Scientist: The target is an ANTAR domain-containing response regulator from Pirellulaceae, possibly just one domain of it: MQEQRHRVYLAHGESASRRIIQATLEKLTHRVELSTDHPATLIRRCQENPPDIAIVGTEFAGTDVFAVSNELSRMGVCPVLMVIRPEDVHRMGRLMVHDLTGVIVSPASDRDFRPAIFLAERRFQQARQLRKRCEEINREISGLADQRSEDES

The starting design is a 64-residue minibinder: MIKEVIGLGHELAARTIEKNGKFTEEALDDLIAEVVKKVLPNASEEYKKIIRKLLRLYFSPLIN

Here is the predicted structure of the unmutated complex.
């Protein structure tokens, strides 16, 4: 697996966990350009200047990792990776069925992050490629419908 | 246990894609079998069935 340095935005509600994750990412040579306990800050910054990947933890006041991840995935501006606790897994299993976001279960080490980041990027790129193909096909179909309508009138 | 399930799954999927350039239905079947064999040898069949479903849903979007 080839190493690639990523610009990372990190959000986690609990400060000790956030610091450990940041240290782990920096050990992997990634650049943590945002480290916050405010998910609104993460979402705004991703919209304004998308990172290579957004990493979202838990323990936010007033919201949870699933809501934050869903919003980021809907925006579609960068890969998203959730870091959740073991007790969160049973709850998210039913919610994750339709979510293409990557997941790491804490406690997480560099061994966990390296392949998960690679796969999150691939998920994101494949989703973008599929969307582009769908948009191209829709334009072609619309062109055929317009041509047929003109011929029949 | 679940941490190791997801962790090994990530490692296997990433390795397969790096080696072969793609991730196939067969690779997913192989991934699921290896994770269950290595991480869950002593788990109940009911739990294994649930984990196989989770792995299939989670990794199937990588298939190309």
């Amino acid at each position: 697996m080839q190493e690639q340095r990523h610009r990372v935005y990190l959000a986690h509600g609990e400060s000790a966990s956030r610091r450990i994750i940041q240290a782990t990412l920096e050990k992997l040579t990634h650049r943590v350009e945002l480290s916050t306990d405010h998910p609104a800050t993460l979402i705004r910054r991703c919209q304004e200047n998308p990172p290579d990947i957004a990493i979202v933890g838990t323990e936010f006041a007033g919201t949870d990792v699933f809501a934050v991840s869903n919003e980021l995935s809907r925006m579609g501006v960068c890969p998203v990776l959730m870091v959740i606790r073991p007790e969160d897994v049973h709850r998210m299993g039913r919610l994750m069925v339709h979510d293409l976001t990557g997941v790491i279960v804490s406690p997480a080490s560099d061994r966990d992050f390296r392949p998960a980041i690679f796969l999150a990027e691939r998920r994101f790129q494949q989703a973008r490629q599929l969307r582009k193909r769908c948009e191209e096909i829709n334009r072609e179909i619309s062109g055929l419908a317009d041509q047929r309508s003109e011929d029949e009138s | 246990m679940i941490k190791e399930v997801i962790g090994l799954g990530h490692e296997l999927a990433a390795r397969t894609i790096e080696k072969n350039g793609k991730f196939t239905e067969e690779a997913l079947d192989d991934l699921i079998a290896e994770v269950v064999k290595k991480v869950l040898p002593n788990a109940s069949e009911e739990y294994k069935k649930i984990i196989r479903k989770l792995l299939r849903l989670y990794f199937s979007p990588l298939i190309n």

Where does it sit?

Colleague: The structures and outcomes here all come from computation, with nothing measured in an assay. The binder's first helix lies along a target helix bearing P115, F118, L119 and R122, while binder K3 forms a salt bridge with target D112. From the binder's third helix, Y58 hydrogen-bonds to the backbone of target strand residue V103, and L62 rests against target L119.

Scientist: Binder E11, in the first helix, forms a salt bridge with target R111. Is E11→D likely to make the binder stickier?

Colleague: No, likely unchanged. The shorter aspartate only grazes target R111 and P115, so the salt bridge seems dispensable.

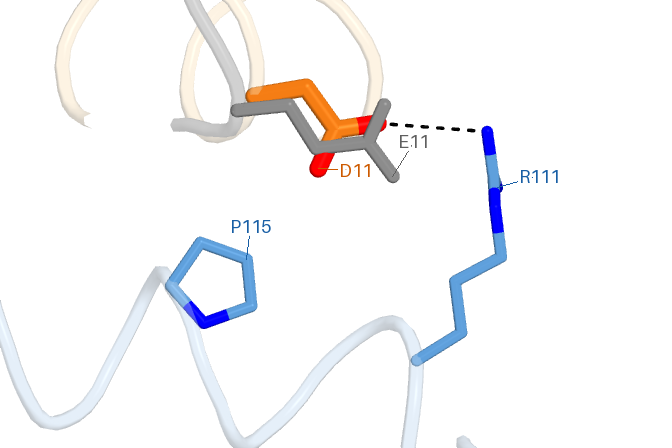
E11→D beside target R111 and P115, with the old side chain gray, the new one orange and target residues blue. These views use one predicted model apiece and draw its polar contacts as dashes; the discussion ignores those that don't recur across predictions.

Scientist: Binder L62 touches target L119, and its backbone hydrogen-bonds to Q126. Is L62→A bad news for binding?

Colleague: Yes, predicted binding suffers badly. Alanine touches target R123 but loses both earlier contacts. Leucine's reach probably helps cover the hydrophobic L119.

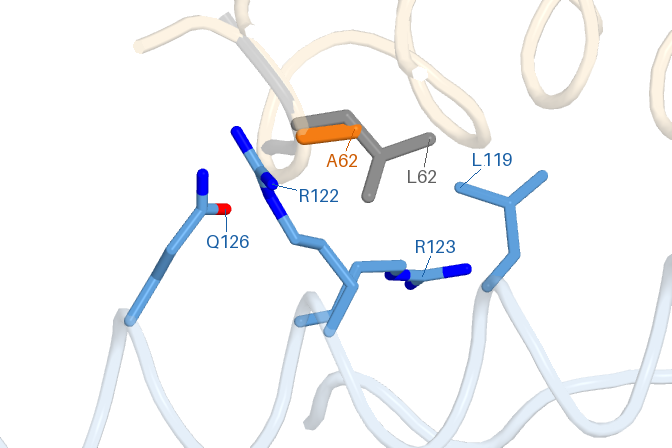
L62→A with target L119, R122, R123 and Q126.

Scientist: Binder A13, in the first helix, also meets target L119. How does predicted affinity change with A13→M?

Colleague: It falls sharply, and the variant has no reliable docked arrangement. There may be too little room for a longer side chain.

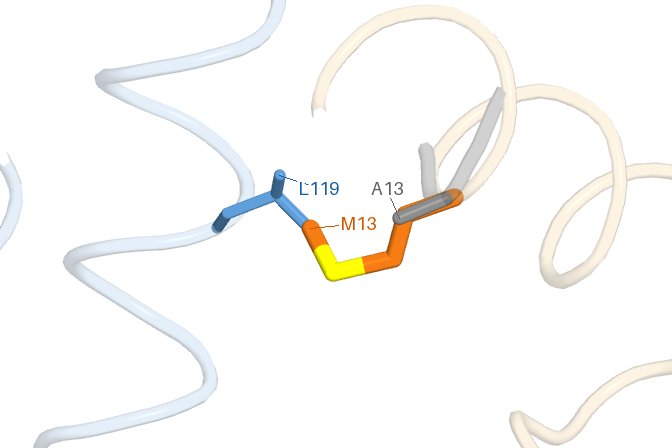
A13→M overlaid on the earlier design's pose, with target L119.

Scientist: Take E11→D, at the R111 salt bridge, together with I63→E, at a binder loop residue that brushes target Q126. Would that hold the target more firmly?

Colleague: No, about as firmly in the prediction. D11 grazes target R111 and P115, and E63 still just brushes Q126. Binder P61 gains target D99, while K3 loses its salt bridge. Both replaced positions look peripheral.

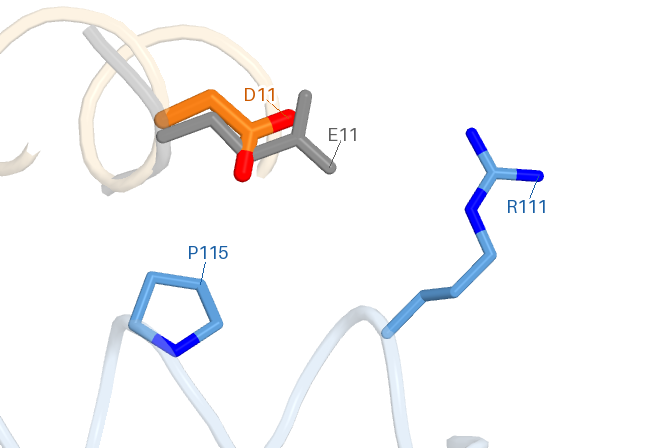
E11→D with target R111 and P115.

Scientist: Binder H10 lies against target P115, A116 and L119, next to E11 and its salt bridge. After H10→N and E11→S, how well does it bind?

Colleague: Probably better, and this variant becomes the running best. N10 keeps L119 and hydrogen-bonds to the backbone of target V103, while S11 merely skims P115. Binder I2, I6 and Y58 gain target P86, V105 and M92 respectively, though K3 loses S106. A small amide plausibly suits an exposed strand backbone, but this pair alone can't tell us which replacement helps.

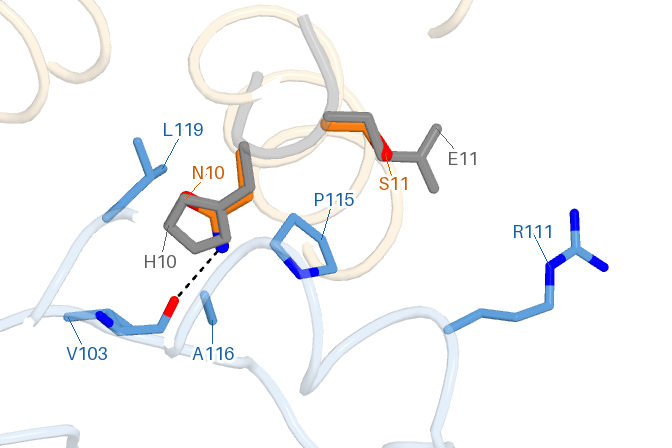
H10→N and E11→S with target V103, R111, P115, A116 and L119.

Scientist: On that design, binder A13 still touches target L119. Is predicted binding lower or higher after A13→W?

Colleague: Lower. Tryptophan reaches target F118, L119 and R122, and binder Y58 and F59 pick up L119. However, N10 and A14 lose L119, and Y58 loses G102. The bulky ring seems to disturb its neighbors' fit.

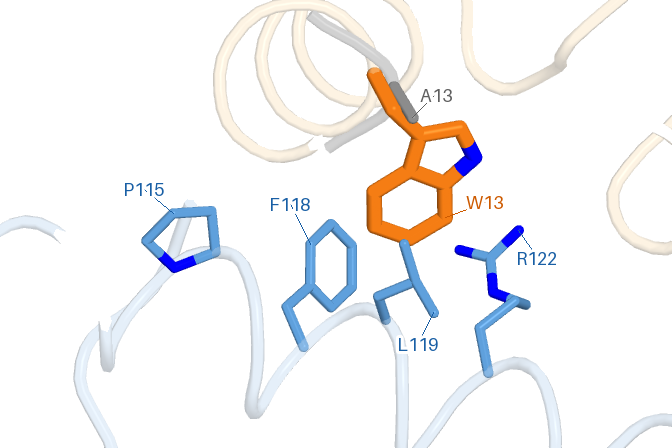
A13→W with target P115, F118, L119 and R122.

Scientist: The binder's last residue, N64, scarcely meets target Q126. Is N64→S likely to make it stickier?

Colleague: No, likely unchanged. Serine only skims target R122 and Q126, so this seems a tolerant spot at the rim.

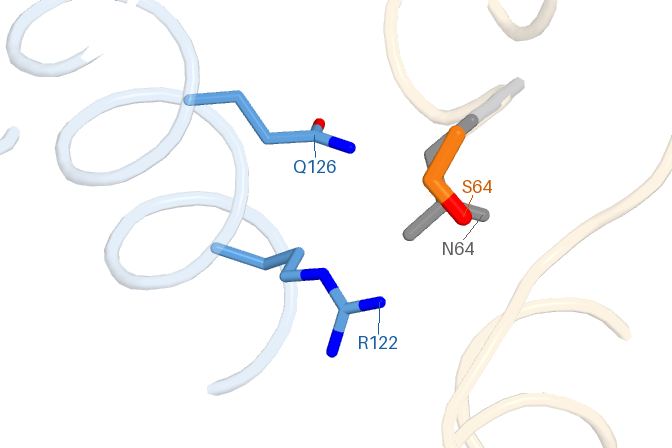
N64→S with target R122 and Q126.

Scientist: Binder L57, in the third helix, just grazes target G93. Is L57→G bad news?

Colleague: No, good news: predicted binding rises, and G57 joins N10 and S11 in the running best. Glycine makes no lasting target contact, and binder K3 regains target S106. That hardly explains the gain. Glycine usually destabilizes helices, but removing the leucine may let the binder settle closer.

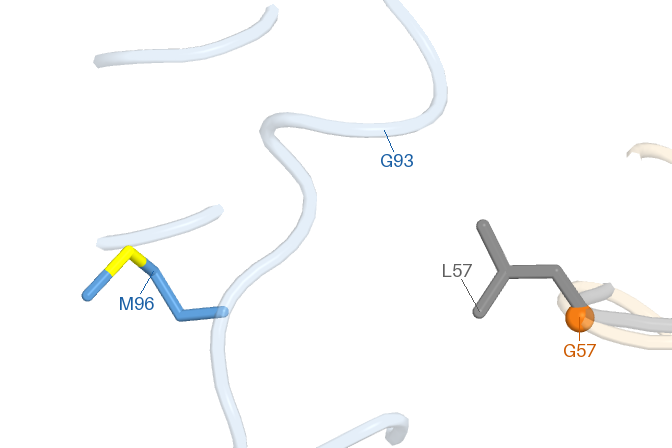
L57→G with target G93 and M96.

Scientist: What happens to predicted affinity with A13→L, where the binder's alanine faces target L119?

Colleague: It falls. Leucine still touches L119, but binder L62 loses its backbone hydrogen bond to target Q126. Methionine, tryptophan and leucine all do worse than alanine, which suggests crowding, although the penalty doesn't simply follow size.

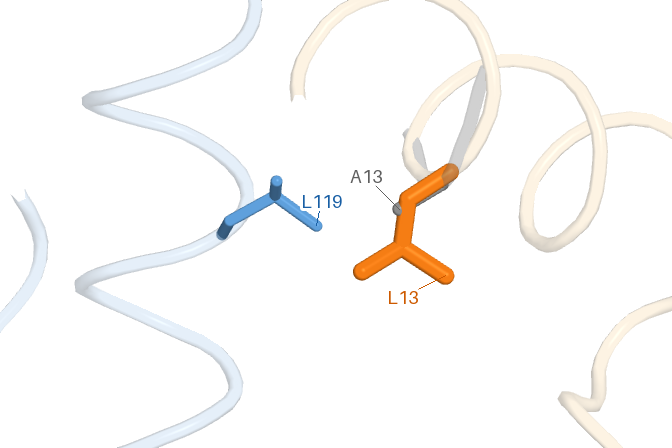
A13→L with target L119.

Scientist: Binder K37, in the second helix, has no consistent contact with the target. Would K37→A give a firmer hold?

Colleague: No, the predicted hold is about the same. Alanine makes no contact either, as expected away from the interface.

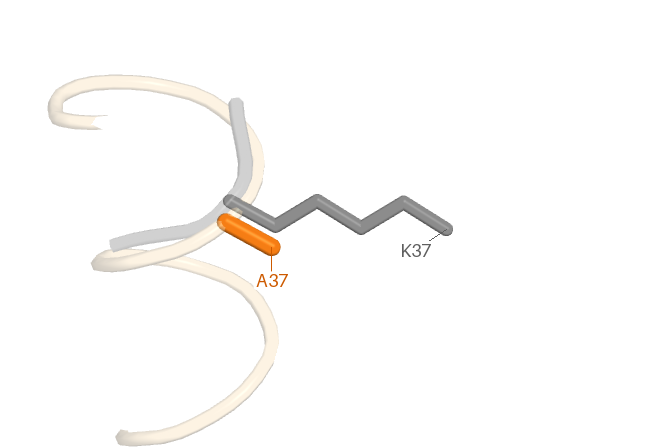
K37→A, with no target residue close enough to draw.

Scientist: In the first helix, binder S11 skims target P115, and E18 rests on target M1. After S11→E and E18→Q, how well does it bind?

Colleague: Probably about as well as the running best. E11 restores the salt bridge to target R111, Q18 shifts to F118, and N10 adds P115. Recovering the bridge brings no evident benefit.

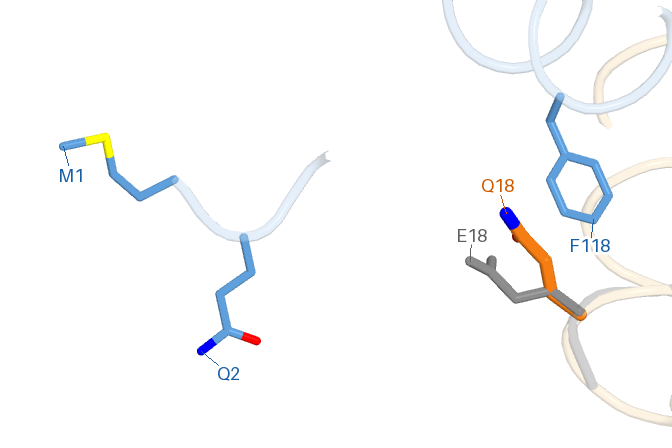
E18→Q with target M1, Q2 and F118.

Scientist: And with E18→Q alone, at that contact with target M1, is predicted binding lower or higher?

Colleague: Neither, essentially the same. Q18 again meets target F118, and the backbone of binder G21 hydrogen-bonds to R122. With Q18 in place, glutamate and serine at 11 perform alike, which points to N10 as the likelier source of the earlier gain.

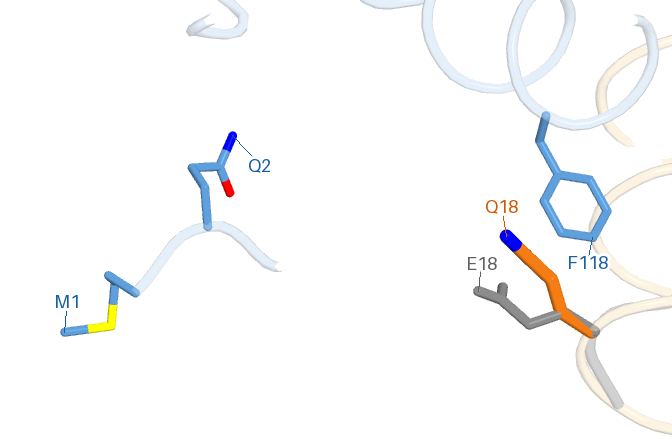
E18→Q on its own, with target M1, Q2 and F118.

Scientist: Binder A14 nestles against target P115, F118 and L119. Binder L62 touches L119 and R123 and has its backbone bond to Q126. Are A14→E and L62→I together likely to make it stickier?

Colleague: No, likely less sticky. Both positions lose L119: E14 keeps P115 and F118, and I62 keeps only R123. Binder N64 gains a hydrogen bond to target R122. A charge on a hydrophobic patch could be the cause, as could isoleucine's different branching.

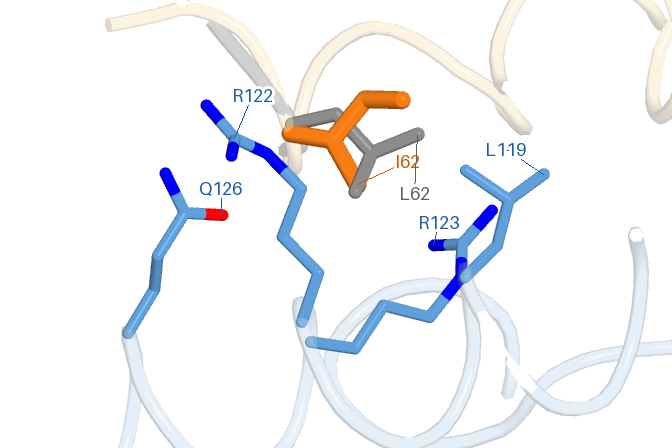
L62→I with target L119, R122, R123 and Q126.

Scientist: Next come A14→R, on that same P115, F118 and L119 patch, and E18→M, beside target M1. Bad news for binding?

Colleague: Yes, predicted binding suffers heavily, with no trustworthy placement on the target. A long, charged arginine may not fit where alanine sits, though the two replacements aren't separated here.

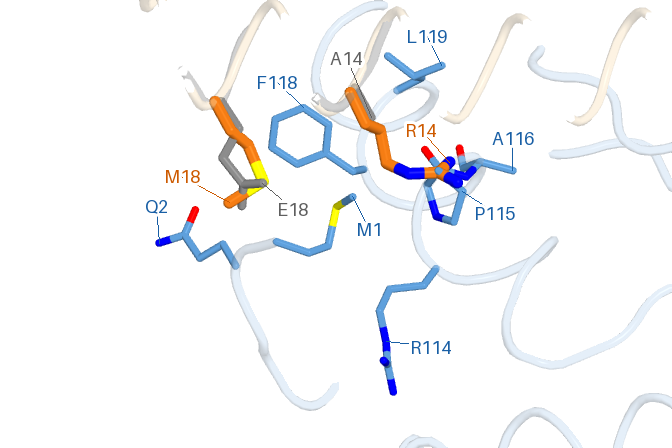
A14→R and E18→M overlaid on the earlier design's pose, with target M1, P115, F118 and L119.

Scientist: How does predicted affinity respond to E18→I, again where the binder meets target M1?

Colleague: It holds steady. Like glutamine, isoleucine touches target F118, and binder G21 bonds to R122 through its backbone. Position 18 apparently accepts varied chemistry, making arginine the stronger suspect in the previous pair.

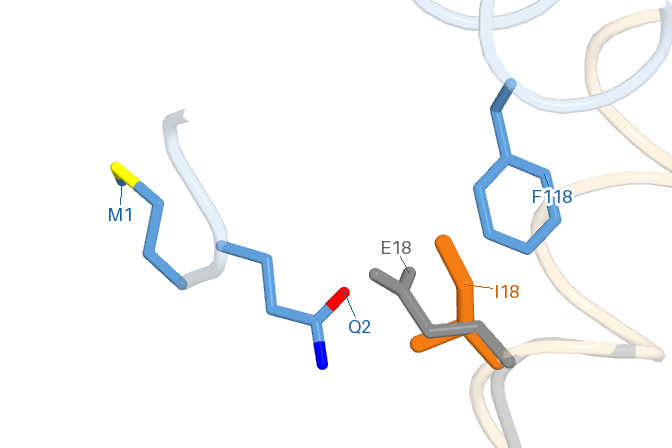
E18→I with target M1, Q2 and F118.

Scientist: Binder I6, in the first helix, contacts target M92 and V105. Would I6→V hold on more firmly?

Colleague: No, about as firmly by prediction. Valine loses M92 but keeps V105, which seems to be enough.

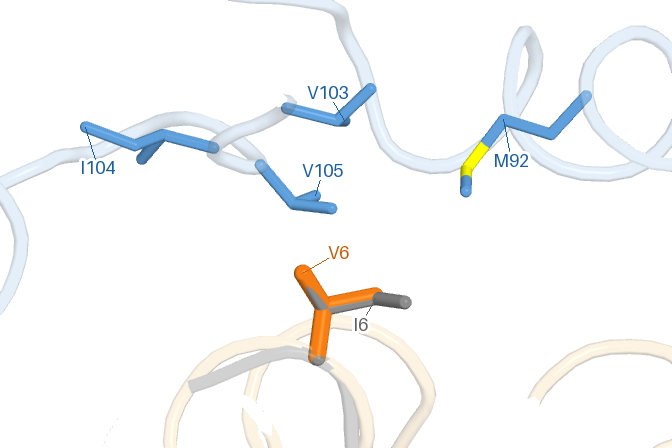
I6→V with target M92, V103, I104 and V105.

Scientist: Binder N10 bonds to the backbone of target V103, and both it and A13 touch L119. After N10→Y and A13→L, how well does it bind?

Colleague: Probably far less well, and no dependable complex emerges. A13→L is unfavorable by itself. The deeper drop suggests tyrosine adds to the trouble, perhaps through its bulk and the loss of the amide.

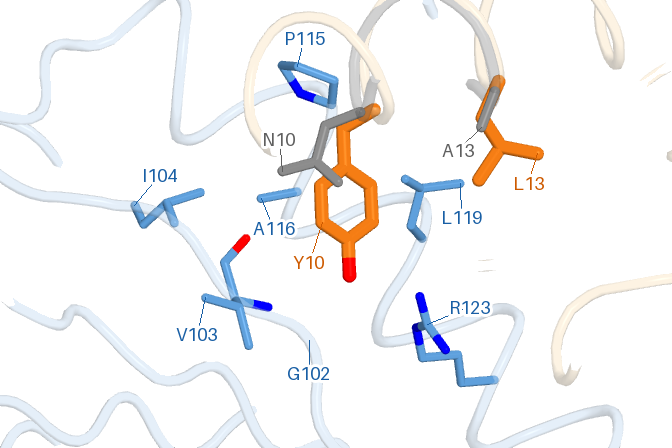
N10→Y and A13→L overlaid on the earlier design's pose, with target V103, P115, A116 and L119.

Scientist: Binder A14 sits on target P115, F118 and L119, and P61, in the third helix, touches target D99. Is predicted binding lower or higher after A14→S and P61→L?

Colleague: Lower. Both positions keep their partners, and binder G21 gains the backbone bond to target R122, so the contacts don't account for it. A hydroxyl may suit the hydrophobic patch poorly, or losing proline may alter the helix's end.

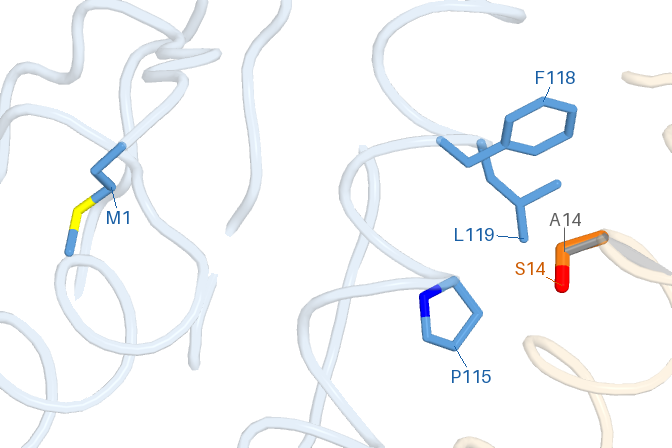
A14→S with target M1, P115, F118 and L119.

Scientist: Consider N10→A, at the bond to target V103, with A14→R, on the patch around P115. Is that likely to be stickier?

Colleague: No, likely much less sticky, and the docking is unreliable. Alanine cannot make the amide's hydrogen bond, and both variants containing R14 fare very poorly. Either replacement could contribute.

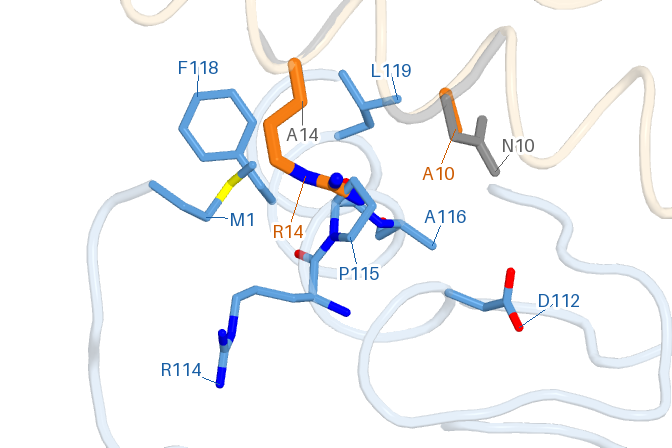
N10→A and A14→R overlaid on the earlier design's pose, with target P115, A116, F118 and L119.

Scientist: Which design is best overall?

Colleague: The one carrying H10→N, E11→S and L57→G. It is predicted to bind far better than the start, with a confidently modelled interface: MIKEVIGLGNSLAARTIEKNGKFTEEALDDLIAEVVKKVLPNASEEYKKIIRKLLRGYFSPLIN

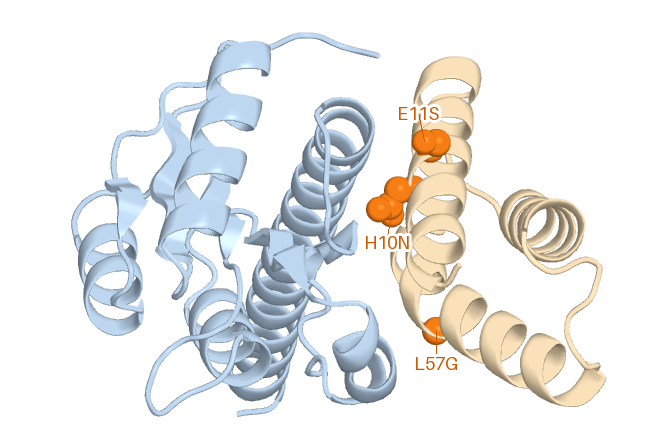
The final complex, with the target pale blue, the binder pale orange and side chains that differ from the start as orange spheres.

Scientist: So what does this target want from a binder?

Colleague: The predictions favor a close fit around target L119, which binder N10, A13, A14 and L62 all touch. They favor asparagine at 10, bonding to the V103 backbone, alanine at 13 and leucine at 62. Alanine also looks safest at 14, though that position only ever changes alongside another. Glycine is preferred to leucine at 57, for uncertain reasons.

Binder Y58 supplies another hydrogen bond to target V103, K3 pairs with D112, and the hydrophobic I2 and I17 cover V89 and F118 respectively. None of those four is replaced, so their importance is inferred from contacts. Isoleucine or valine serves at 6, while 11, 18, 37, 63 and 64 tolerate the replacements tried.

The predictions argue against enlarging 13 or trimming 62 to alanine and, less certainly, against tyrosine at 10 or polar and charged side chains at 14.